Substitutions in a minibinder against an archaeal tRNA-guanine(15) transglycosylase-like protein

A helical tryptophan lies among tyrosines and charged side chains at the binding site of this archaeal tRNA-guanine(15) transglycosylase-like domain-containing protein. All structures and binding outcomes described here are computational estimates, and none has been tested experimentally.

Target sequence: MVNIKTKHGTIKTPALIPVVAASYGIWDKWIAQEYPAPWDLSQGVILSLYHILQYSYKERIEEEGIHSVLHTDRPVYIDSGGFQYMKKGIELDPIDVLRHEEKMGCDIGITFDYPILPDMEEKERKRRLENSIKSANLMLKEKKTDMQLYGAIHGSNPDEITGYLDQLKKGFSGYGIGSLVPRKNQIHHLVDIIHHVRQETDSPLHCFGITGFPALFALSYLGVDTFDSWTYVVAAAYKEFVHPATLVRVKNIKHQDSLPACDCSICEQFTHKDMIRADSESEIILALHNLNIFLREMAAIREAAGENNLGDYIRKRARKANKRVQTAFEVAERRKSQKRLSLT

Starting sequence of the 94-residue binder: MSEIDKKVKEILEKNGVREDAKLSIKLLFKAKENGIIKDDLDEKIDILVEYVKSDKEKRKKLASRLLDKIYNNLKGDDEEVDEFKDQFFYYFFR

Backbone model:
Amino acid sequence: MVNIKTKHGTIKTPALIPVVAASYGIWDKWIAQEYPAPWDLSQGVILSLYHILQYSYKERIEEEGIHSVLHTDRPVYIDSGGFQYMKKGIELDPIDVLRHEEKMGCDIGITFDYPILPDMEEKERKRRLENSIKSANLMLKEKKTDMQLYGAIHGSNPDEITGYLDQLKKGFSGYGIGSLVPRKNQIHHLVDIIHHVRQETDSPLHCFGITGFPALFALSYLGVDTFDSWTYVVAAAYKEFVHPATLVRVKNIKHQDSLPACDCSICEQFTHKDMIRADSESEIILALHNLNIFLREMAAIREAAGENNLGDYIRKRARKANKRVQTAFEVAERRKSQKRLSLT
Amino acid sequence: MSEIDKKVKEILEKNGVREDAKLSIKLLFKAKENGIIKDDLDEKIDILVEYVKSDKEKRKKLASRLLDKIYNNLKGDDEEVDEFKDQFFYYFFR
């Protein structure tokens, strides 16, 4: 694991980089500084270019820069929006994506990519991998600012990952591994792919779209540097409270007498009543509590890694959390310790 | 073309929606086929189609209603249910 140095500070790794989407919550009130924002809690945030370009803030962001608009001096990632554009059937010019990212002044831009899906037809899947490689190499060649550029990488199996990486030009500041869409046996798939990627490169490695604590524990053990996740928002949209001890998403909280005890910065200011209303303010308060628990767990993992105690720490913490977290760690632990016996 | 793919195509054409609903509707049909969703899909699909066609303000109410219709009645063990919830949210909201 490597720390991520930027012009706007250093991210200590492993780190959770919360996704911020203009389509969610109280974006206008965050920009007006009327509510605590995710970037006030985390070491950095990631936004999607797809969402930025759809909202009236794009001109302001390009004129003033993303840090000025968010009122933050911390690192900012801009994701190309490849998954959102795939859902729309839209393919952008990679150079236009690059110029938007550079003009907006993010610390880390991601190459425009063509994500793949588990059940995608083979011909289409290969076309998308080829176009993703071409896009990444073109953007690297045409980069004109000191923005760090991460190559988005994809593959359904280790051999495709190797082939993909072999075709990327040198010079990327790091890599973002995508196409980790949730699927049956997701944790085994994540572990196999991520373990392989970490064997292929020591560069900064970002994982897109992580859905919860099981993956965060398992992939931190495998050496992922940064993750993005929208799960703190997802849980809040369902009125689910992340339990500080067990890490389960406590359901039906408006029908409960109280919440589990929590001393995070949000729970110091807000109570059960503040999290159960059917309005955007209540939803974001709950989301920020959920985010605090994710960030606290990541901070503890970082401390254990710095003390060369990561495996023992995660094993103990996972047992005290819940079975899903424990199972995910066991999959990662087994994969990392696996040796192949030669029969000759 | 699978029967699910055919049904999804017909729904998209009938309602004048395109790619942005395709993955979510396909996932609903797969969940029904696998027994994760036992009840009828018609209302869920209607809400999802209306969501895609709606402005930002209407989308908030439709999203809450859709999630209630889908998630409160899921069947299966906790792992199967959680995998479906994660996948649907990934396709629908991300």

The binder initially meets the target mainly through helix 5, whose Phe93 rests on that tryptophan, Trp230, with further contacts from helices 2 and 4. Each round is compared with the parent sequence, the best design up to that point.

Round 1 puts glutamine in place of both Lys85, in helix 5, and Arg94, at the binder's C-terminus, and predicted binding is improved. Lys85 forms a salt bridge with the target's Glu240 but lies near its positively charged Lys251. Neutral Gln85 hydrogen-bonds to both and to neighboring Arg249, plausibly a better match for mixed charges. Position 94 gives up a salt bridge with target Asp228 and settles against Trp230. Both substitutions enter the parent sequence, their separate effects unresolved.

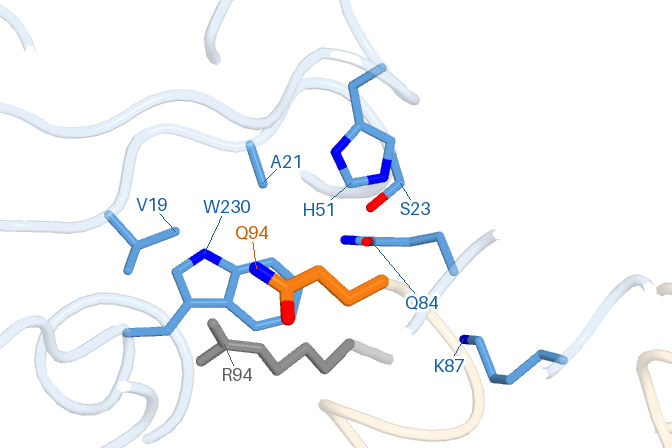
Glutamine (orange) in place of Arg94 (gray), with target residues including His51, Gln84 and Trp230 in blue. Here and below, any dashes link polar atoms that lie close in one sampled model; the discussion ignores those that don't recur across predictions.

In round 2, isoleucine in place of Phe89 in helix 5 is predicted to be strongly deleterious and is dropped. The phenylalanine ring spans the target's Tyr24, Trp230, Val234 and Ala237, whereas isoleucine reaches only Val234. A shorter, branched side chain apparently cannot cover this broad hydrophobic patch.

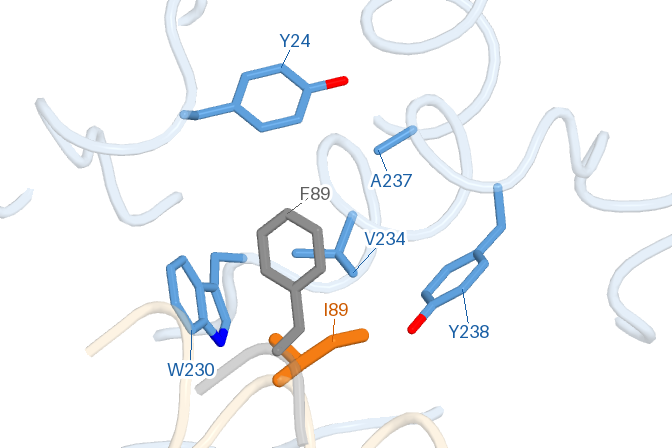
Isoleucine in place of Phe89, with target Tyr24, Trp230, Val234 and Ala237.

With histidine in place of Asp86 in helix 5, the round 3 design is predicted to bind better and becomes the parent sequence. Histidine keeps the aspartate's contact with target Thr211 and hydrogen bond to Thr231, but lacks its salt bridge with Arg249. These local changes do not explain the gain, although the binder's Tyr71 acquires a hydrogen bond to target Glu240 elsewhere.

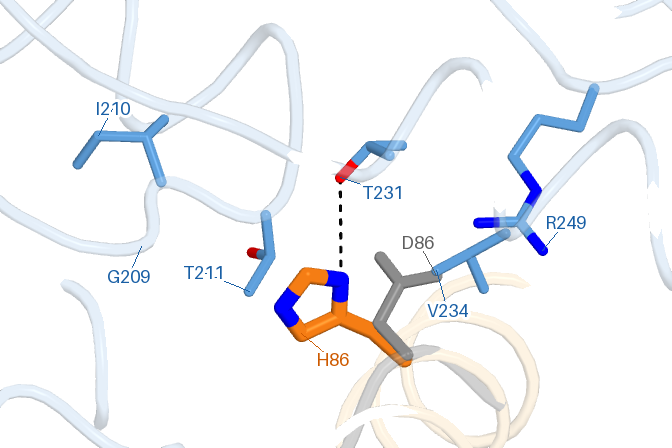
Histidine in place of Asp86, with target Thr211, Thr231 and Arg249.

Round 4 combines serine in place of His86, leucine in place of Gln87 and serine in place of Gln94, and predicted binding is greatly reduced. Ser86 hydrogen-bonds to target Arg249 instead of Thr231. Leu87 adds the target's Val181 to an existing contact with Pro182, and Ser94 switches its hydrogen bond from target Lys88 to Lys87. The binder's helix 4 also loses several contacts. No single substitution can be blamed, and none is kept.

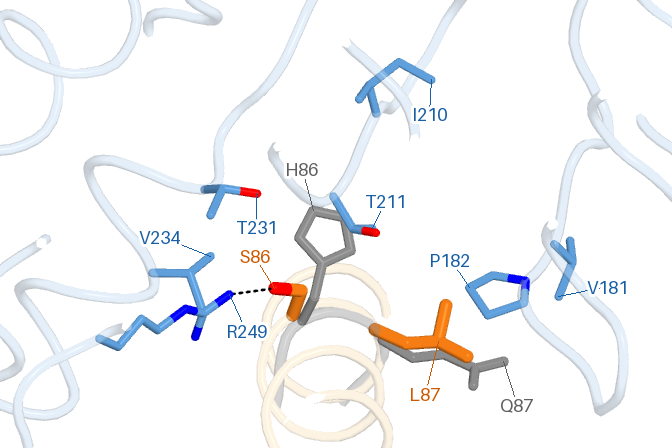
Serine in place of His86 and leucine in place of Gln87, with target Val181, Pro182, Thr211 and Arg249.

Aspartate in place of both Glu83 and His86 in helix 5, the subject of round 5, is predicted to be harmful. Glu83 only grazes the target, whereas Asp83 forms a salt bridge with its Arg324. Asp86 again pairs with target Arg249, while the binder's last two residues lose hydrogen bonds to target Lys87 and Lys88. Added salt bridges evidently do not guarantee a better prediction, and the parent sequence stands.

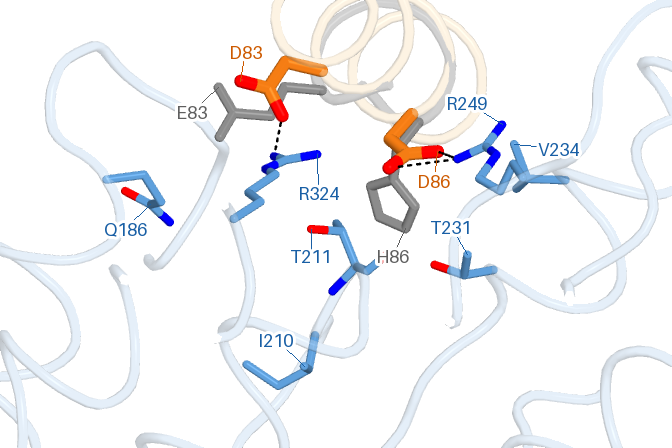
Aspartate in place of both Glu83 and His86, with target Thr211, Arg249 and Arg324.

Round 6 restores lysine in place of Gln85, and the design is predicted to bind much worse. Lysine regains the salt bridge with target Glu240, but brings a positive charge close to both Arg249 and Lys251 and cannot accept a hydrogen bond as glutamine can. Repulsion probably outweighs the ion pair. Gln85 is retained, and this isolated reversal suggests that it contributed to the gain in round 1.

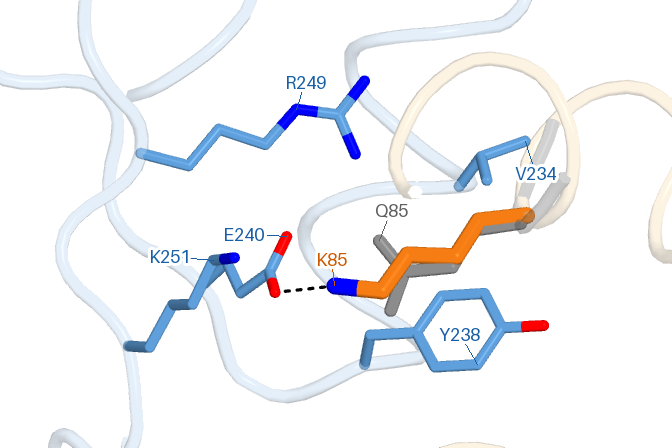
Lysine in place of Gln85, with target Glu240, Arg249 and Lys251.

Predicted binding is reduced in round 7, which pairs aspartate in place of Glu83 with tyrosine in place of Gln94. Asp83 again reaches target Arg324. Tyr94 trades glutamine's hydrogen bond to target Lys88 for extensive packing against Val19, His51, Gln84 and Trp230, while the binder's Tyr71 loses its hydrogen bond to target Glu240. The pair is set aside. Asp83, shared with round 5, is a possible cause, though it is not tested alone.

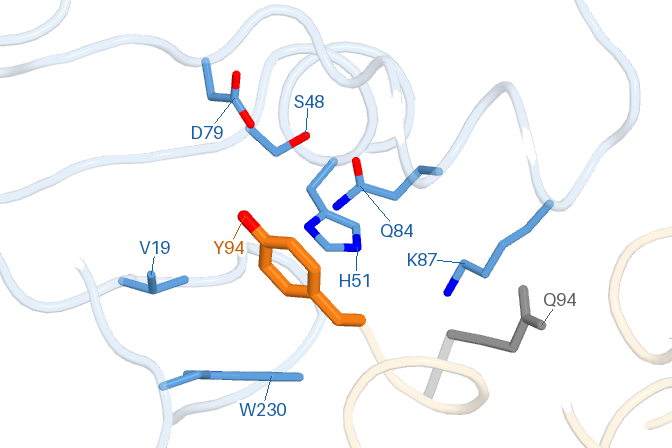
Tyrosine in place of Gln94, with the old binder overlaid on the new pose and target Val19, His51, Gln84 and Trp230 drawn.

Round 8 introduces leucine in place of Ile70, aspartate in place of Tyr71 and histidine in place of Glu83, a set predicted to be very harmful. Position 70 in helix 4 stays marginal to the interface, and His83 rests on target Pro182. The clearest loss is at position 71, where tyrosine lies against the target's Tyr238 and Glu240 and hydrogen-bonds to Glu240 and the Asn252 backbone. Aspartate keeps none of this and places a negative charge near Glu240, making it the likeliest cause. The set is discarded.

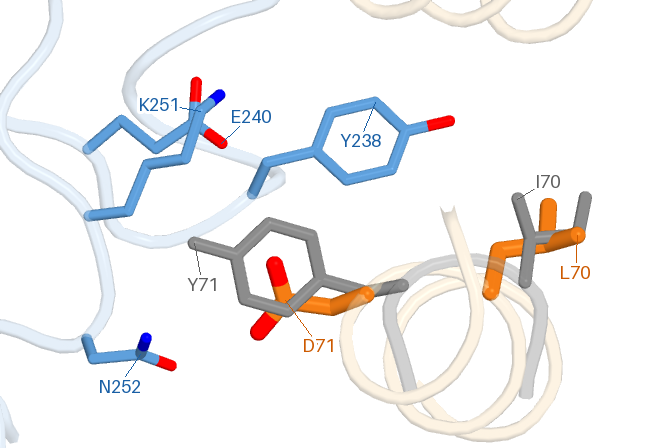
Aspartate in place of Tyr71 and leucine in place of Ile70, with target Tyr238, Glu240 and Asn252.

In round 9, aspartate in place of both Ser64 and His86, together with tyrosine in place of Gln94, is predicted to be beneficial. Tyr94 nestles among the target's Val19, Ala21, His51, Gln84 and Trp230, a surface that seems suited to a large ring, and Asp86 pairs with Arg249. In helix 4, Ser64 has no steady contact, while Asp64 sits near the like-charged target Glu283. The binder's nearby Lys60, however, gains a salt bridge with Glu283 and a contact with target Tyr24. Because Asp86 and Tyr94 each appear in an earlier unfavorable combination, the credit belongs to the set. All three pass into the parent sequence.

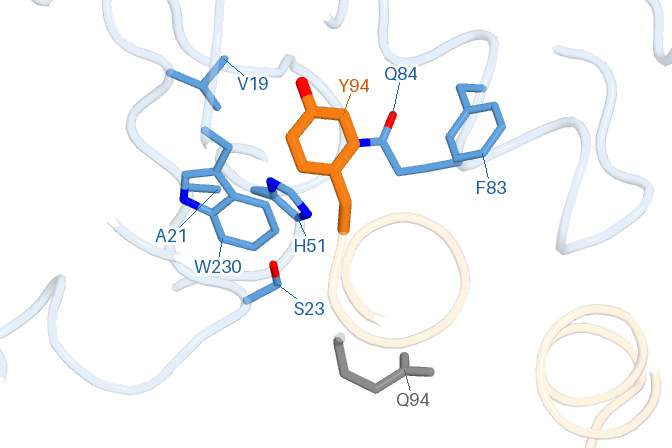
Tyrosine in place of Gln94, with the old binder overlaid on the new pose and target Val19, Ala21, His51 and Trp230 drawn.

Round 10 tests phenylalanine in place of Gln85, and predicted binding is sharply reduced. The ring lies against target Val234 and Tyr238 but cannot reproduce glutamine's hydrogen bonds to Glu240, Arg249 and Lys251. Together with round 6, this suggests that the position needs a side chain that is both polar and uncharged. Glutamine stays.

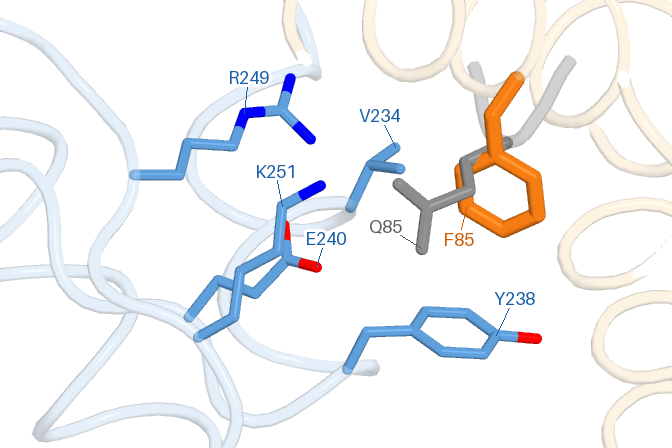
Phenylalanine in place of Gln85, with target Tyr238, Glu240, Arg249 and Lys251.

Tyrosine in place of Phe92 in helix 5 is predicted to be highly deleterious in round 11 and is not adopted. Phe92 merely brushes target Lys87, and Tyr92 has no steady target contact. The binder's Tyr71 loses its hydrogen bond to target Glu240, but the contacts do little to explain so large an effect.

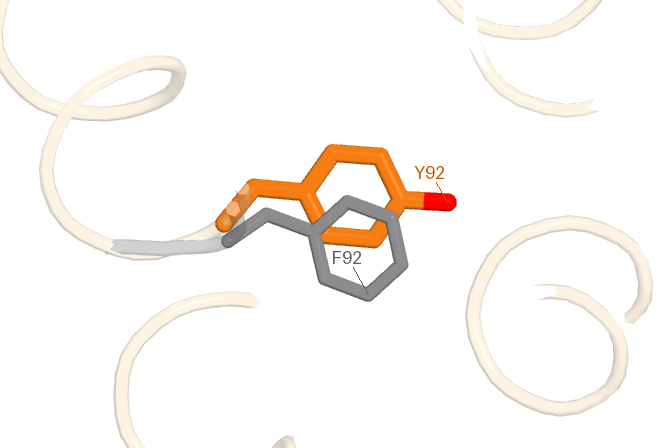
Tyrosine in place of Phe92, with no target residue close enough to be drawn.

The round 12 design, with proline in place of Asp20 and isoleucine in place of Tyr71, is predicted to bind worse. Proline in helix 2 forfeits the aspartate's salt bridge with target Lys88. Ile71 still touches target Tyr238 but has no hydroxyl to bond with Glu240 or the Asn252 backbone. Either loss could account for the result, and neither substitution is carried forward.

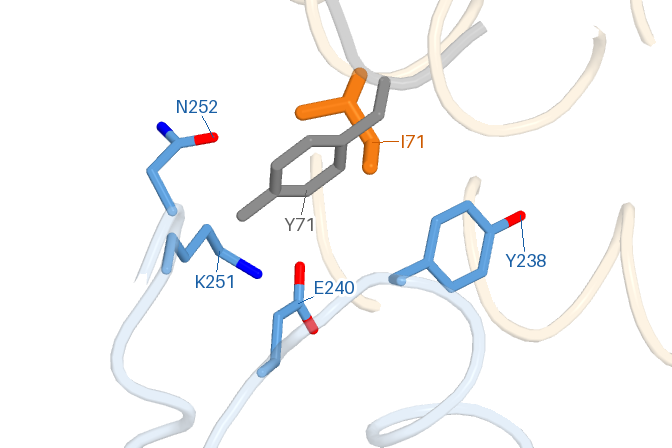
Isoleucine in place of Tyr71, with target Tyr238, Glu240 and Asn252.

For round 13, phenylalanine in place of Gln85 is joined by methionine in place of Phe93, and predicted binding is again greatly reduced. Position 85 loses its hydrogen bonds as before. Phe93 packs against the target's Tyr24 and Trp230, whereas Met93 only skims Trp230. The binder also shifts on the target, breaking its salt bridges to Lys88 and Glu283. Since Phe85 is unfavorable alone, methionine's share is uncertain. The parent sequence is unchanged.

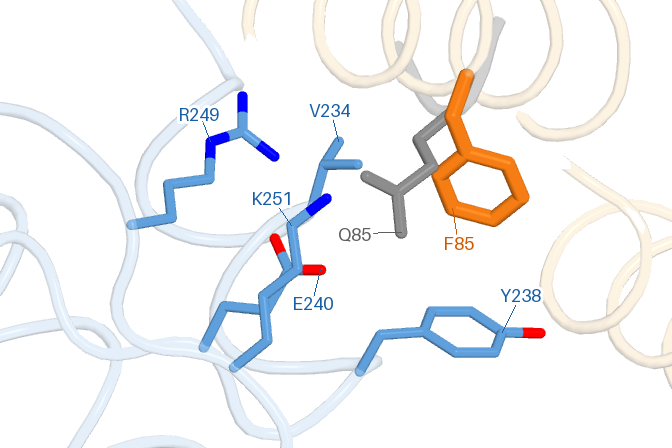
Phenylalanine in place of Gln85, with target Val234, Tyr238, Glu240 and Arg249.

Round 14 brings glutamine in place of Leu67, asparagine in place of Asp68 and glutamate in place of Asp82, which together are predicted to be strongly harmful. In helix 4, polar Gln67 keeps leucine's contact with target Tyr238 but loses Ala237, and position 68 has no steady contact in either form. In helix 5, Asp82 forms salt bridges with the target's Arg249, Lys251 and Arg324, and the longer glutamate misses Arg249. Poorer hydrophobic packing and altered charge pairing may both contribute, and the set is dropped.

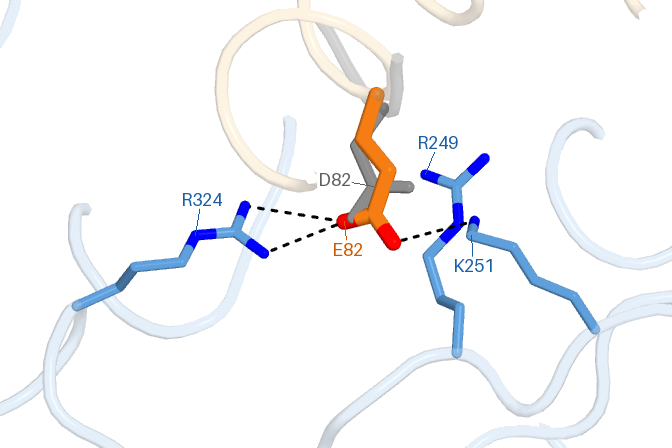
Glutamate in place of Asp82, with target Arg249, Lys251 and Arg324.

The best design overall is that of round 9, with aspartate in place of Ser64, glutamine in place of Lys85 and tyrosine in place of Arg94. Position 86 has returned to its original aspartate. The design is predicted to bind far better than the starting sequence, and its interface is modelled with confidence.

Final sequence: MSEIDKKVKEILEKNGVREDAKLSIKLLFKAKENGIIKDDLDEKIDILVEYVKSDKEKRKKLADRLLDKIYNNLKGDDEEVDEFQDQFFYYFFY

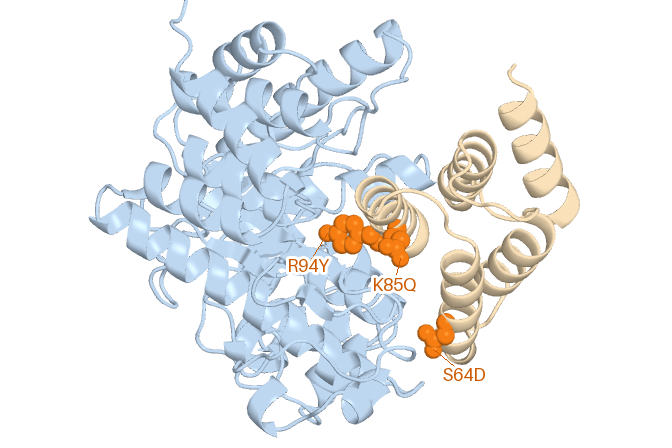
The whole final complex, with the target in pale blue, the binder in pale orange and the side chains that differ from the start as orange spheres.

Against this target, the predictions favor a binder that covers Trp230 and its surroundings with aromatic rings and meets the nearby charges with well-matched polar groups. Single substitutions give the firmest support for phenylalanine over isoleucine at binder position 89, glutamine over lysine or phenylalanine at 85, and phenylalanine over tyrosine at 92, the last for unclear reasons. Combined substitutions point more tentatively to rings at 93 and 94, a hydrogen-bonding tyrosine at 71, leucine at 67, and aspartates at 20 and 82 facing the target's basic residues. Position 86 accommodates histidine or aspartate, depending on context. The predictions argue against shrinking the ring at 89, placing a positive charge or a nonpolar ring at 85 and, less certainly, putting aspartate at 71 or 83.